# Editing a minibinder against a BolA-like protein

The starting design is a helical minibinder of 82 residues, and its target is a BolA-like protein from an unclassified Coemansia. Structures and outcomes alike are computed, so every effect on binding here is a prediction rather than a measurement.

Target: MSSLPDDIKLKAEAEFPGCQVFLDDISGGCGAMYRVTLVWDGFEGMNRLKKHQRVNAAFKAEIAKMHAFEQKTFTKAQYEEELAKTATNPEETQ

Starting design: SDEGLSEEVREVLEYFRRLIAEKREKMKSKPEEKREIFEKLIARMRKAMEKLIEYDKAGNKKKLEEIDKLFKLEQEIMFLLN

Predicted structure:
Amino acid sequence: MSSLPDDIKLKAEAEFPGCQVFLDDISGGCGAMYRVTLVWDGFEGMNRLKKHQRVNAAFKAEIAKMHAFEQKTFTKAQYEEELAKTATNPEETQ
Amino acid sequence: SDEGLSEEVREVLEYFRRLIAEKREKMKSKPEEKREIFEKLIARMRKAMEKLIEYDKAGNKKKLEEIDKLFKLEQEIMFLLN
């Protein structure tokens, strides 16, 4: 059986074809606590609940093996806006 | 019904009402310490749902912050049950 991170990446490719996926270990190295960031234009037109439900359904088996799961979802345009905010005004824009 | 609410907020409220009922059932078999933590999380969820209703009816964009709080609280409950 592949590792939990590998399973997440495989599931992302299957359920969100053409997405970019970023996986962050938020456990401080203990494992089993992850943030999944998905950049996918298939999110166009989905409200927050629909994106939440779609992602939870896609990773149901993987989430069951975790102690915490966070998700961030973007279209490509939204992700570019998010990167622009960080590059222009990082943590110094209080 | 939830009159005067946007479709998105009605869906969110229905989802979390069902989630609370489902997770409360699963909590019955858990140790008292976990049940106490669960009830505190549920109280915070219900408060966020009340604010969500208030903000949606007022056209206040702070409703989005309450939806995000609800999703974070759901994740805490998932962790508690694991």

The binder meets the target with its first and third helices. On the first, Glu8, Val12 and Tyr15 lie along the target's Asn47, Arg48, Leu49, His52 and Gln53. On the third, Asp68 forms a salt bridge with the target's Arg48, Phe71 rests against its Arg48, Leu49 and His52, and Glu74 hydrogen-bonds to that histidine. Further along, the binder's Gln75, Phe79 and Asn82 reach the target's Phe69, His67 and Met66, respectively.

Each trial edits the parent, the best binder so far, and is compared with it. Edits are dropped unless noted.

## Serine in place of Glu8, glycine in place of Asn82

Glu8 touches the target's Asn47 and hydrogen-bonds to its Arg48 backbone, while Asn82, in the binder's tail, bonds to the target's Met66 backbone. Will smaller residues serve?

Result: Predicted binding is greatly reduced, and no reliable pose emerges. The edits may remove a polar anchor from each end of the interface.

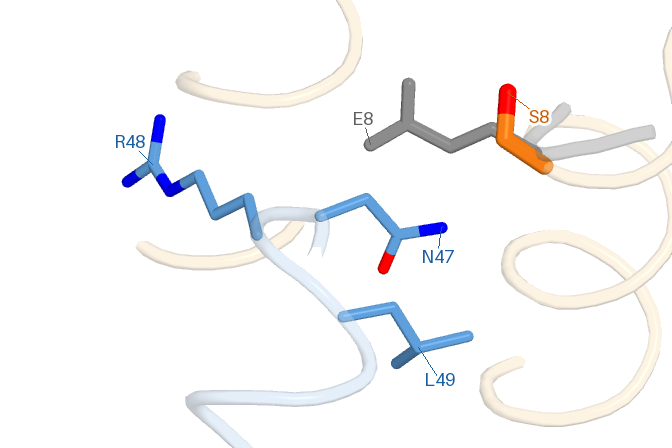
Serine in place of Glu8 near the target's Asn47, Arg48 and Leu49, with the old side chain gray, the new one orange and target residues blue. Dashes in these pictures mark polar contacts in a single prediction; the text counts only contacts that most of the models share.

## Arginine in place of Glu8, leucine in place of Phe79

Glu8 sits by the target's Asn47 and Arg48, and Phe79 leans on its His67. What follows from reversing a charge and removing a ring?

Result: The variant is predicted to bind far worse. Its placement is uncertain. A positive charge beside the target's Arg48 could be repelled, though the edits cannot be judged separately.

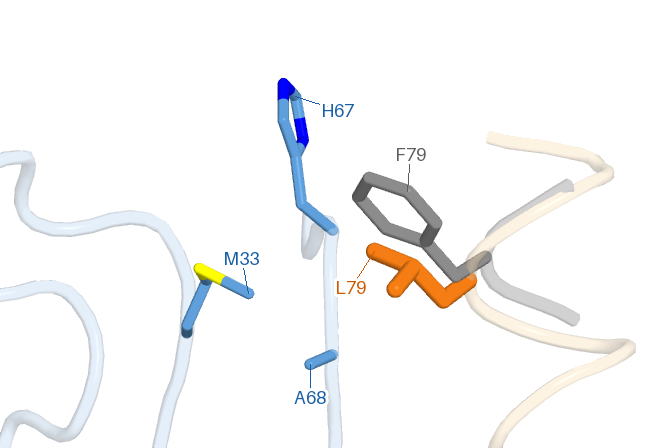
Leucine in place of Phe79, with the target's Met33, His67 and Ala68.

## Tyrosine in place of Leu64, leucine in place of Phe71

On the third helix, Leu64 only grazes the target's Arg48, while Phe71 lies against its Arg48, Leu49 and His52. What if one grows and the other shrinks?

Result: The pair is expected to help, and both edits enter the parent. Tyr64 settles against the target's Arg48, and Leu71 keeps phenylalanine's partners. The binder's Glu11 now reaches the target's Leu49, and Met78 and Phe79 reach its Ile63, although Tyr15 leaves its Gln53. The helices may be seating more snugly, through either edit or both.

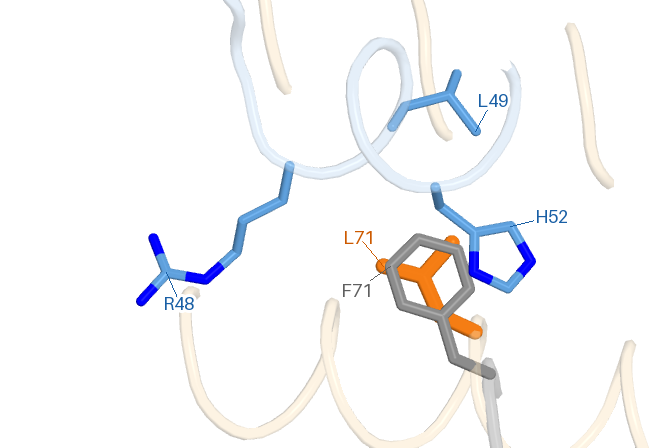
Leucine in place of Phe71, with the target's Arg48, Leu49 and His52.

## Tyrosine in place of Ile67, glutamate in place of Gln75

Ile67 contacts the target's Arg48, and Gln75 now hydrogen-bonds to its Asn56. How do a new ring and a new charge fare?

Result: Together they are predicted to impair binding. Tyr67 adds packing and a backbone hydrogen bond with the target's Leu49. Glu75 rests against the target's His52 and Phe69 but loses the Asn56 bond, and a partly buried charge may outweigh the gains.

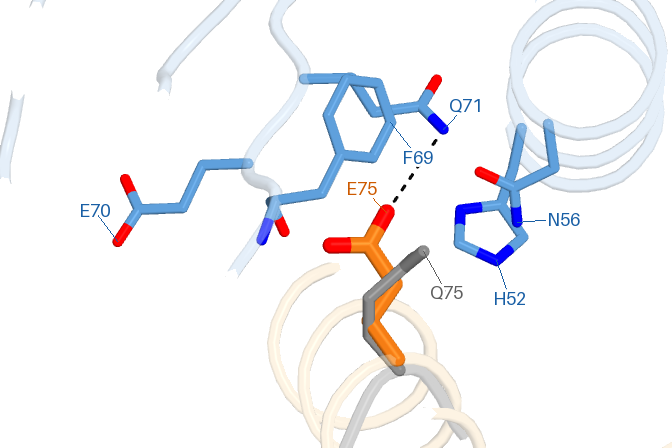
Glutamate in place of Gln75, with the target's His52, Asn56, Phe69, Glu70 and Gln71.

## Valine in place of Tyr15, isoleucine in place of Leu71

Both old residues touch the target's Leu49, and Leu71 also meets its Arg48 and His52. Can other hydrophobic shapes stand in?

Result: Predicted binding is much reduced. Both replacements keep those partners, and only Phe79's contact with the target's Met66 goes, so contacts explain little. Side chains that branch next to the backbone may suit these helices less well.

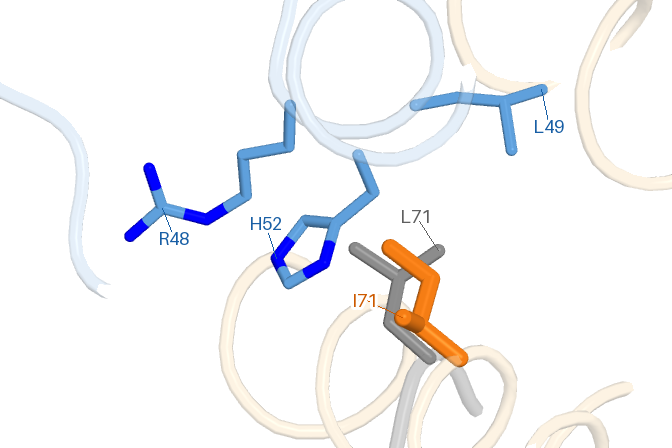
Isoleucine in place of Leu71, with the target's Arg48, Leu49 and His52.

## Isoleucine in place of Tyr15, tryptophan in place of Phe79

Tyr15 rests on the target's Leu49, while Phe79 now spans its Ile63 and the stretch from Met66 to Phe69. What does redistributing the bulk do?

Result: It is expected to hurt badly. No dependable complex appears. Tryptophan could crowd its site, or isoleucine could cover less than tyrosine does.

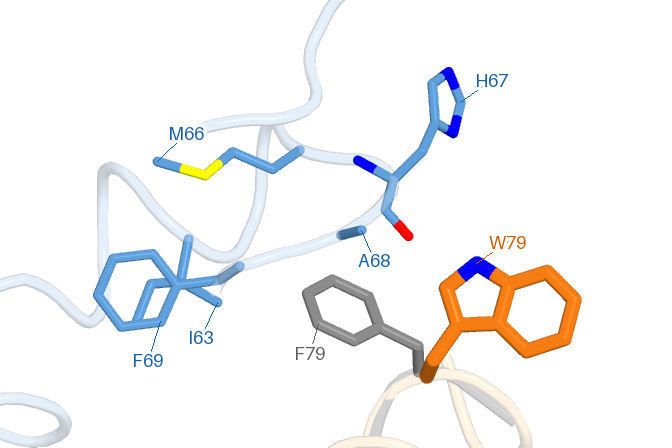
Tryptophan in place of Phe79, laid onto the parent's pose by the target's Ile63 and Met66 through Phe69.

## Lysine in place of Arg18, leucine in place of Phe79

Arg18, on the first helix, has no lasting contact with the target, whereas Phe79 covers the target's patch from Ile63 to Phe69. Does either swap matter?

Result: Predicted binding is essentially unchanged, and the parent stays. Lys18 also stays clear of the target. Leu79 keeps the target's Met66, His67 and Ala68 but lets go of Ile63 and Phe69, suggesting that a ring is optional here.

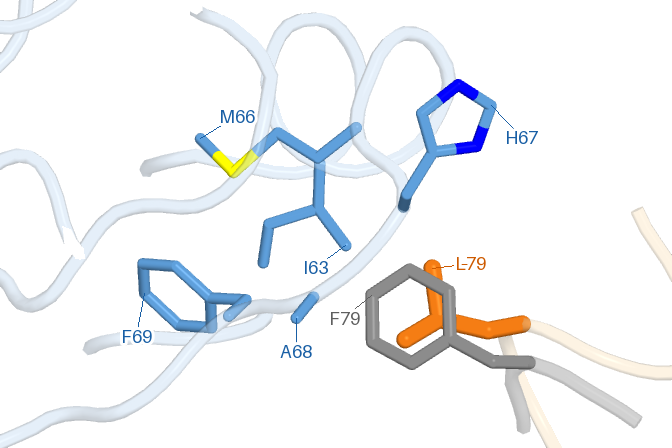
Leucine in place of Phe79, with the target's Ile63 and Met66 through Phe69.

## Alanine in place of Tyr64, histidine in place of Leu71

Both old residues lie against the target's Arg48, with Leu71 extending to its Leu49 and His52. How does a smaller, more polar surface do?

Result: The edits are predicted to be very harmful, leaving the binder without a convincing position. Both plausibly weaken the hydrophobic cover around the target's Arg48.

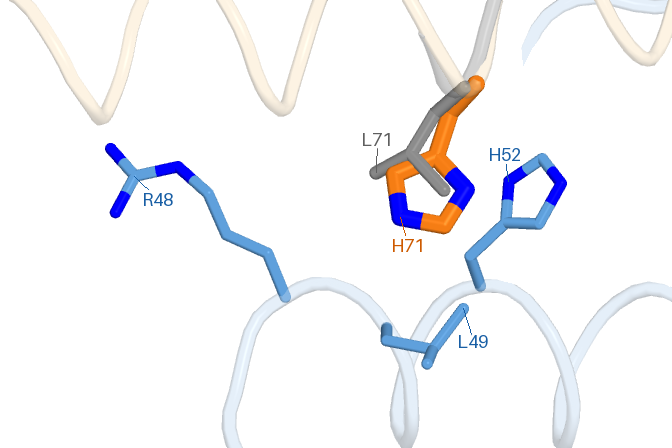
Histidine in place of Leu71, laid onto the parent's pose by the target's Arg48, Leu49 and His52.

## Alanine in place of Leu71, arginine in place of Glu74

Leu71 packs beside the target's His52, and Glu74 hydrogen-bonds to it. What happens when both neighbors change?

Result: This variant is predicted to bind much worse. The docking is unresolved. Alanine probably leaves a gap, and arginine cannot accept a hydrogen bond as glutamate can.

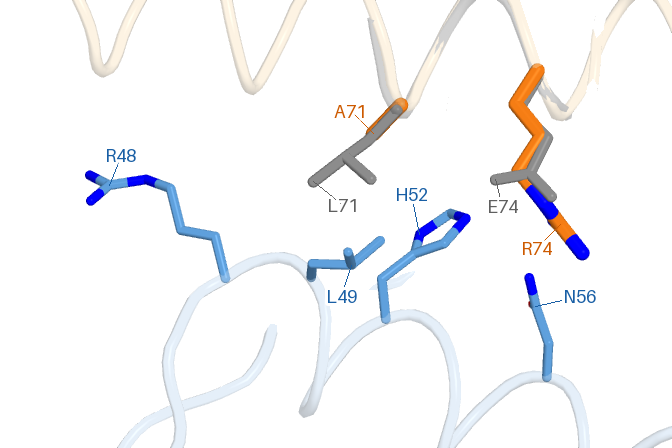
Alanine in place of Leu71 and arginine in place of Glu74, laid onto the parent's pose by the target's Arg48, Leu49, His52 and Asn56.

## Leucine in place of Glu8

In this parent, Glu8 lies against the target's Asn47. Does a hydrophobic side chain suit that spot?

Result: The edit is expected to hurt. Leu8 still touches that asparagine, but the binder's Leu71 loses the target's Arg48 and Leu49. Glutamate may help position the binder through its attraction to this positively charged region.

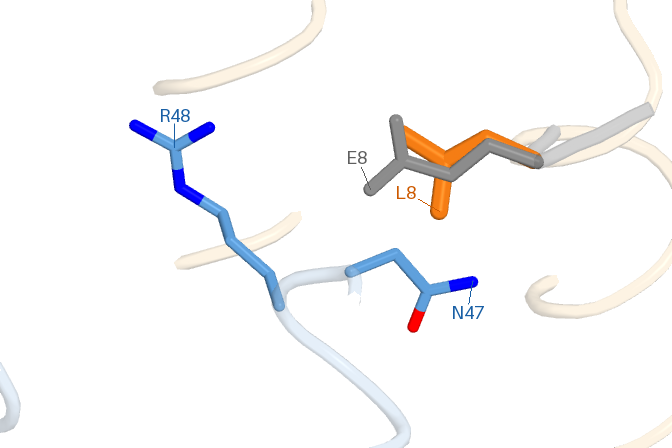
Leucine in place of Glu8, with the target's Asn47 and Arg48.

## Aspartate in place of Glu74

Glu74 hydrogen-bonds to the target's His52. What does the same charge do on a shorter side chain?

Result: Predicted binding is improved, and Asp74 joins the parent. It keeps the hydrogen bond and also packs against the histidine. The shorter, less flexible acid probably matches the distance better.

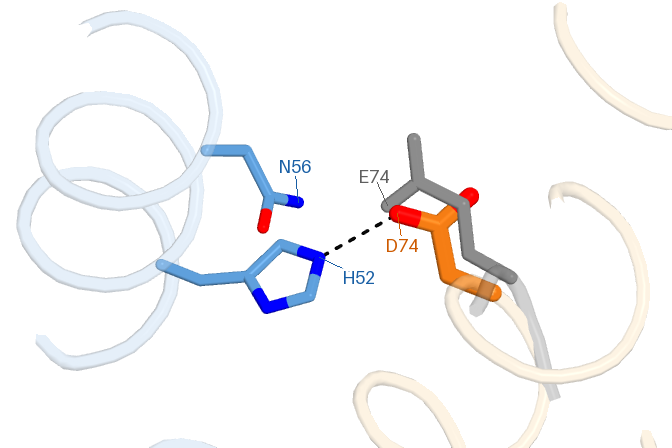
Aspartate in place of Glu74, with the target's His52 and Asn56.

## Aspartate in place of Glu11, leucine in place of Gln75

Glu11 hydrogen-bonds to the target's Asn47, touches its Leu49 and forms a salt bridge with its Lys50. Gln75 bonds to the target's Asn56. How do a shorter acid and a nonpolar residue compare?

Result: They are predicted to impair binding severely, and no trustworthy pose is found. Aspartate may fall short of its partners, while leucine's side chain cannot hydrogen-bond.

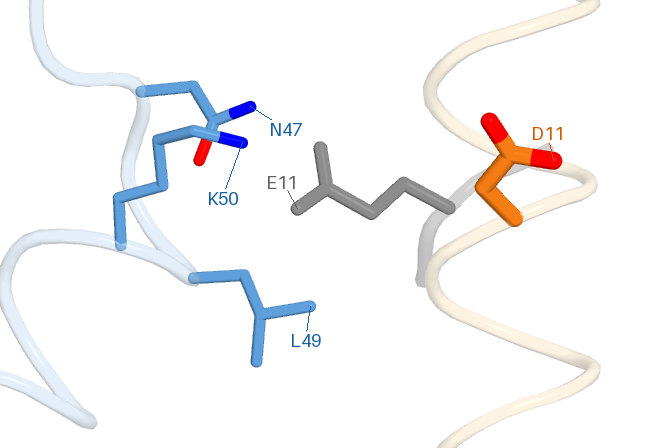
Aspartate in place of Glu11, laid onto the parent's pose by the target's Asn47, Leu49 and Lys50.

## Glutamine in place of Glu8, glutamate in place of Tyr64

Glu8 meets the target's Asn47 and Arg48 backbone, and Tyr64 lies against that arginine. What if the negative charge moves between these positions?

Result: The move is expected to hurt considerably. Glu64 gains a salt bridge and a backbone hydrogen bond with the target's Arg48. However, Gln8 keeps only the Asn47 contact, and Leu71 loses the target's Leu49. An exposed salt bridge may not repay the lost packing and hydrogen bonding.

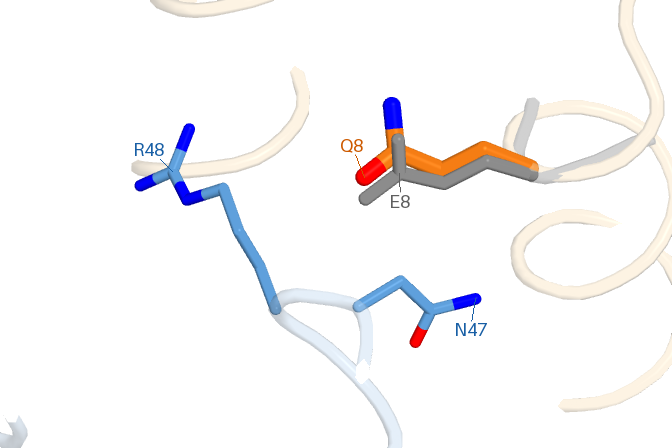
Glutamine in place of Glu8, with the target's Asn47 and Arg48.

## Tyrosine in place of Ile67, threonine in place of Phe79

Ile67 touches the target's Arg48, and Phe79 covers its patch around His67. Can added bulk at one offset less at the other?

Result: Predicted binding is sharply reduced. The binder's position is unclear. Threonine may be too small and polar for that patch, though tyrosine could also contribute.

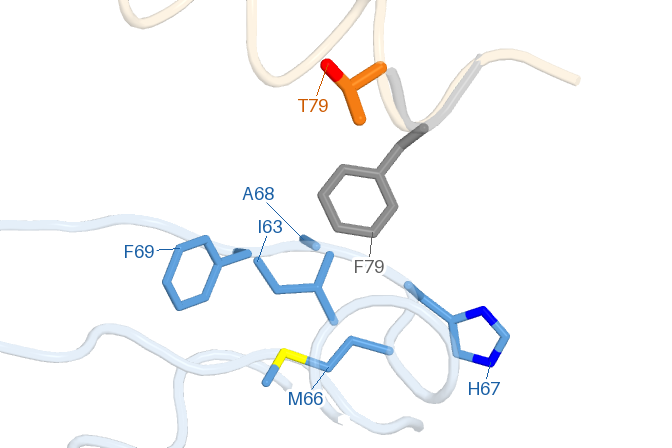
Threonine in place of Phe79, laid onto the parent's pose by the target's Ile63 and Met66 through Phe69.

## Tyrosine in place of Glu8, leucine in place of Tyr15

Glu8 meets the target's Asn47 and Arg48, and Tyr15 its Leu49. What comes of relocating the ring along the first helix?

Result: The variant is predicted to bind far worse, with no settled arrangement. Losing the acid at position 8, the ring at 15, or both could be responsible.

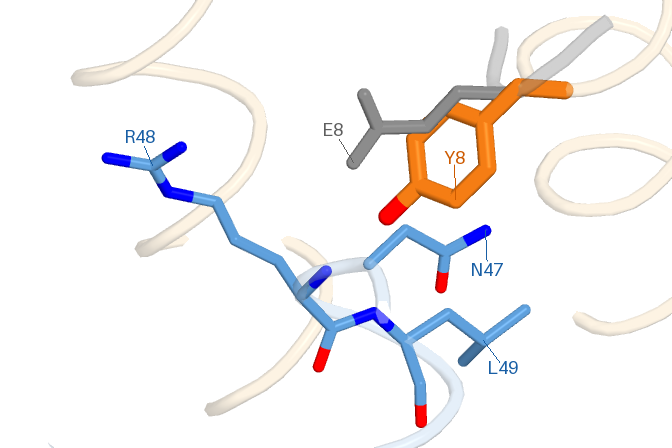
Tyrosine in place of Glu8, laid onto the parent's pose by the target's Asn47, Arg48 and Leu49.

## Tyrosine in place of Glu11, arginine in place of Asp74

Glu11 pairs with the target's Lys50, and Asp74 with its His52. How do larger, nonacidic residues fare?

Result: They are predicted to be very harmful. No credible pose forms, perhaps because a target face rich in basic residues loses complementary charges.

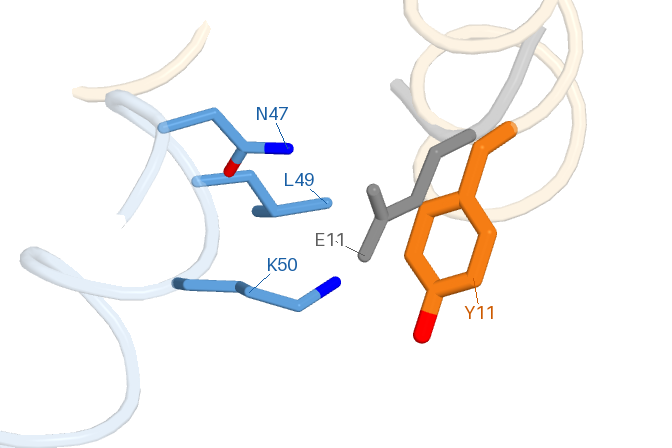
Tyrosine in place of Glu11, laid onto the parent's pose by the target's Asn47, Leu49 and Lys50.

## Alanine in place of Tyr64, phenylalanine in place of Asp68

Tyr64 packs against the target's Arg48, and Asp68 forms a salt bridge with it. What does a wholly nonpolar pair do?

Result: Predicted binding is heavily reduced. The binder adopts a different pose, with Ala64 making no steady contact and Phe68 meeting the target's His67. The old pair probably helps hold the binder in register on Arg48.

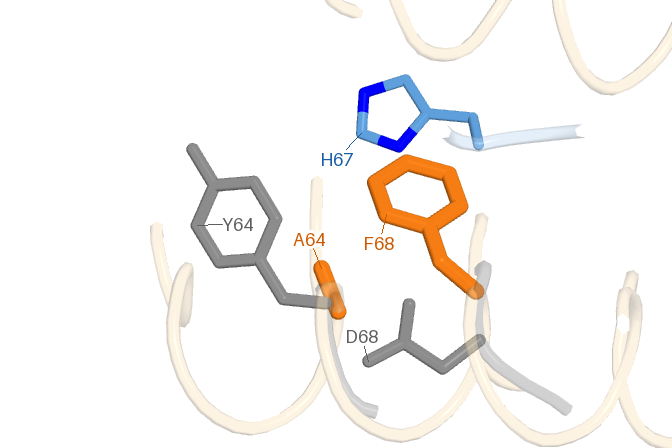
Alanine in place of Tyr64 and phenylalanine in place of Asp68 near the target's His67, with the parent laid onto the variant's pose.

## Valine in place of Glu11, isoleucine in place of Gln75

Glu11 engages the target's Asn47, Leu49 and Lys50, and Gln75 its Asn56. Do branched hydrophobic residues fit these sites?

Result: The pair is expected to hurt greatly, and the model cannot place the binder reliably. Neither side chain can make the old polar bonds, a likely cause.

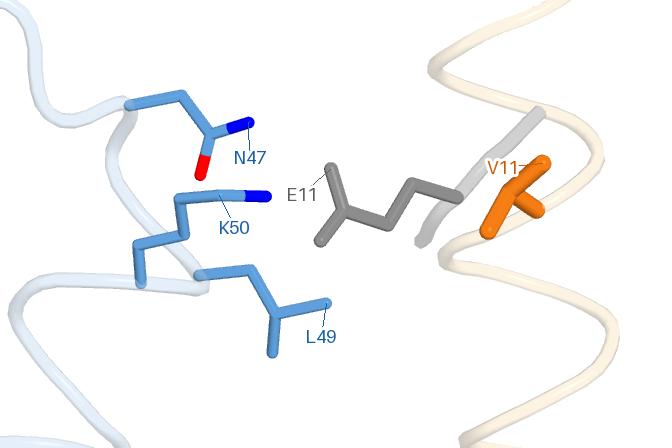
Valine in place of Glu11, laid onto the parent's pose by the target's Asn47, Leu49 and Lys50.

## Asparagine in place of Gln75, glutamine in place of Asn82

Gln75 hydrogen-bonds to the target's Asn56, while Asn82 now only brushes its Ala64. What if the amides trade lengths?

Result: The trade is predicted to improve binding, and both edits are kept. Asn75 retains the bond to the target's Asn56 and adds one to its Phe69 backbone, while Gln82 bonds to its Met66 backbone. Each length seems to suit its gap, though their separate contributions are unknown.

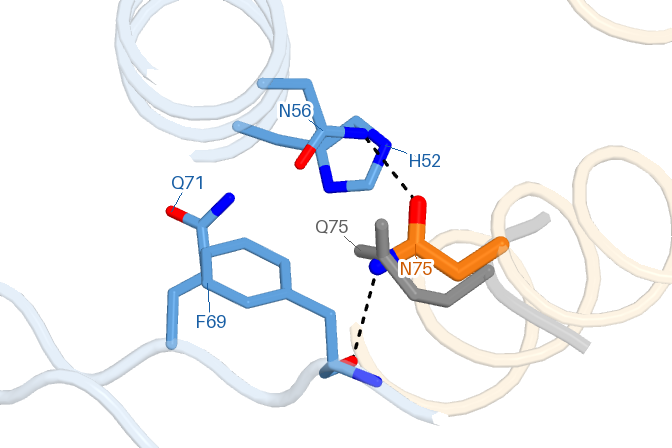
Asparagine in place of Gln75, with the target's His52, Asn56, Phe69 and Gln71.

## What this target wants from a binder

The best design carries Tyr64, Leu71, Asp74, Asn75 and Gln82. It is predicted to bind far better than the start, with a confidently modeled interface.

Final design: SDEGLSEEVREVLEYFRRLIAEKREKMKSKPEEKREIFEKLIARMRKAMEKLIEYDKAGNKKKYEEIDKLLKLDNEIMFLLQ

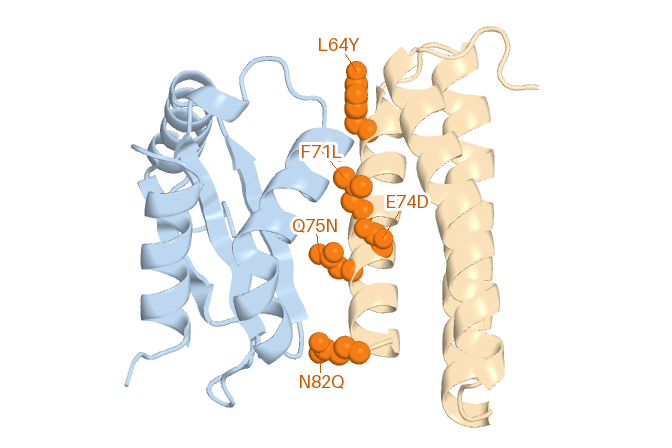
The final complex, with the target pale blue, the binder pale orange and side chains that differ from the start as orange spheres.

Around the target's Arg48 and Leu49, the predictions favor hydrophobic packing from the binder's Val12, Tyr15, Tyr64, Ile67 and Leu71. Acids border that core: Glu8 by the target's Asn47, Glu11 by its Lys50, Asp68 by its Arg48 and the short Asp74 by its His52.

Further along, they favor a short amide at binder position 75, bridging the target's Asn56 and Phe69 backbone, together with a longer one at 82 for its Met66 backbone. The binder's Met78 and Phe79 cover the target's Ile63 region, and leucine appears tolerable at 79.

The predictions argue against removing or reversing the acids, making position 75 nonpolar, and putting small or polar residues into the packed core. Most of that evidence comes from paired edits, so individual blame is uncertain. New contacts that come at the expense of existing ones do not guarantee better predicted binding.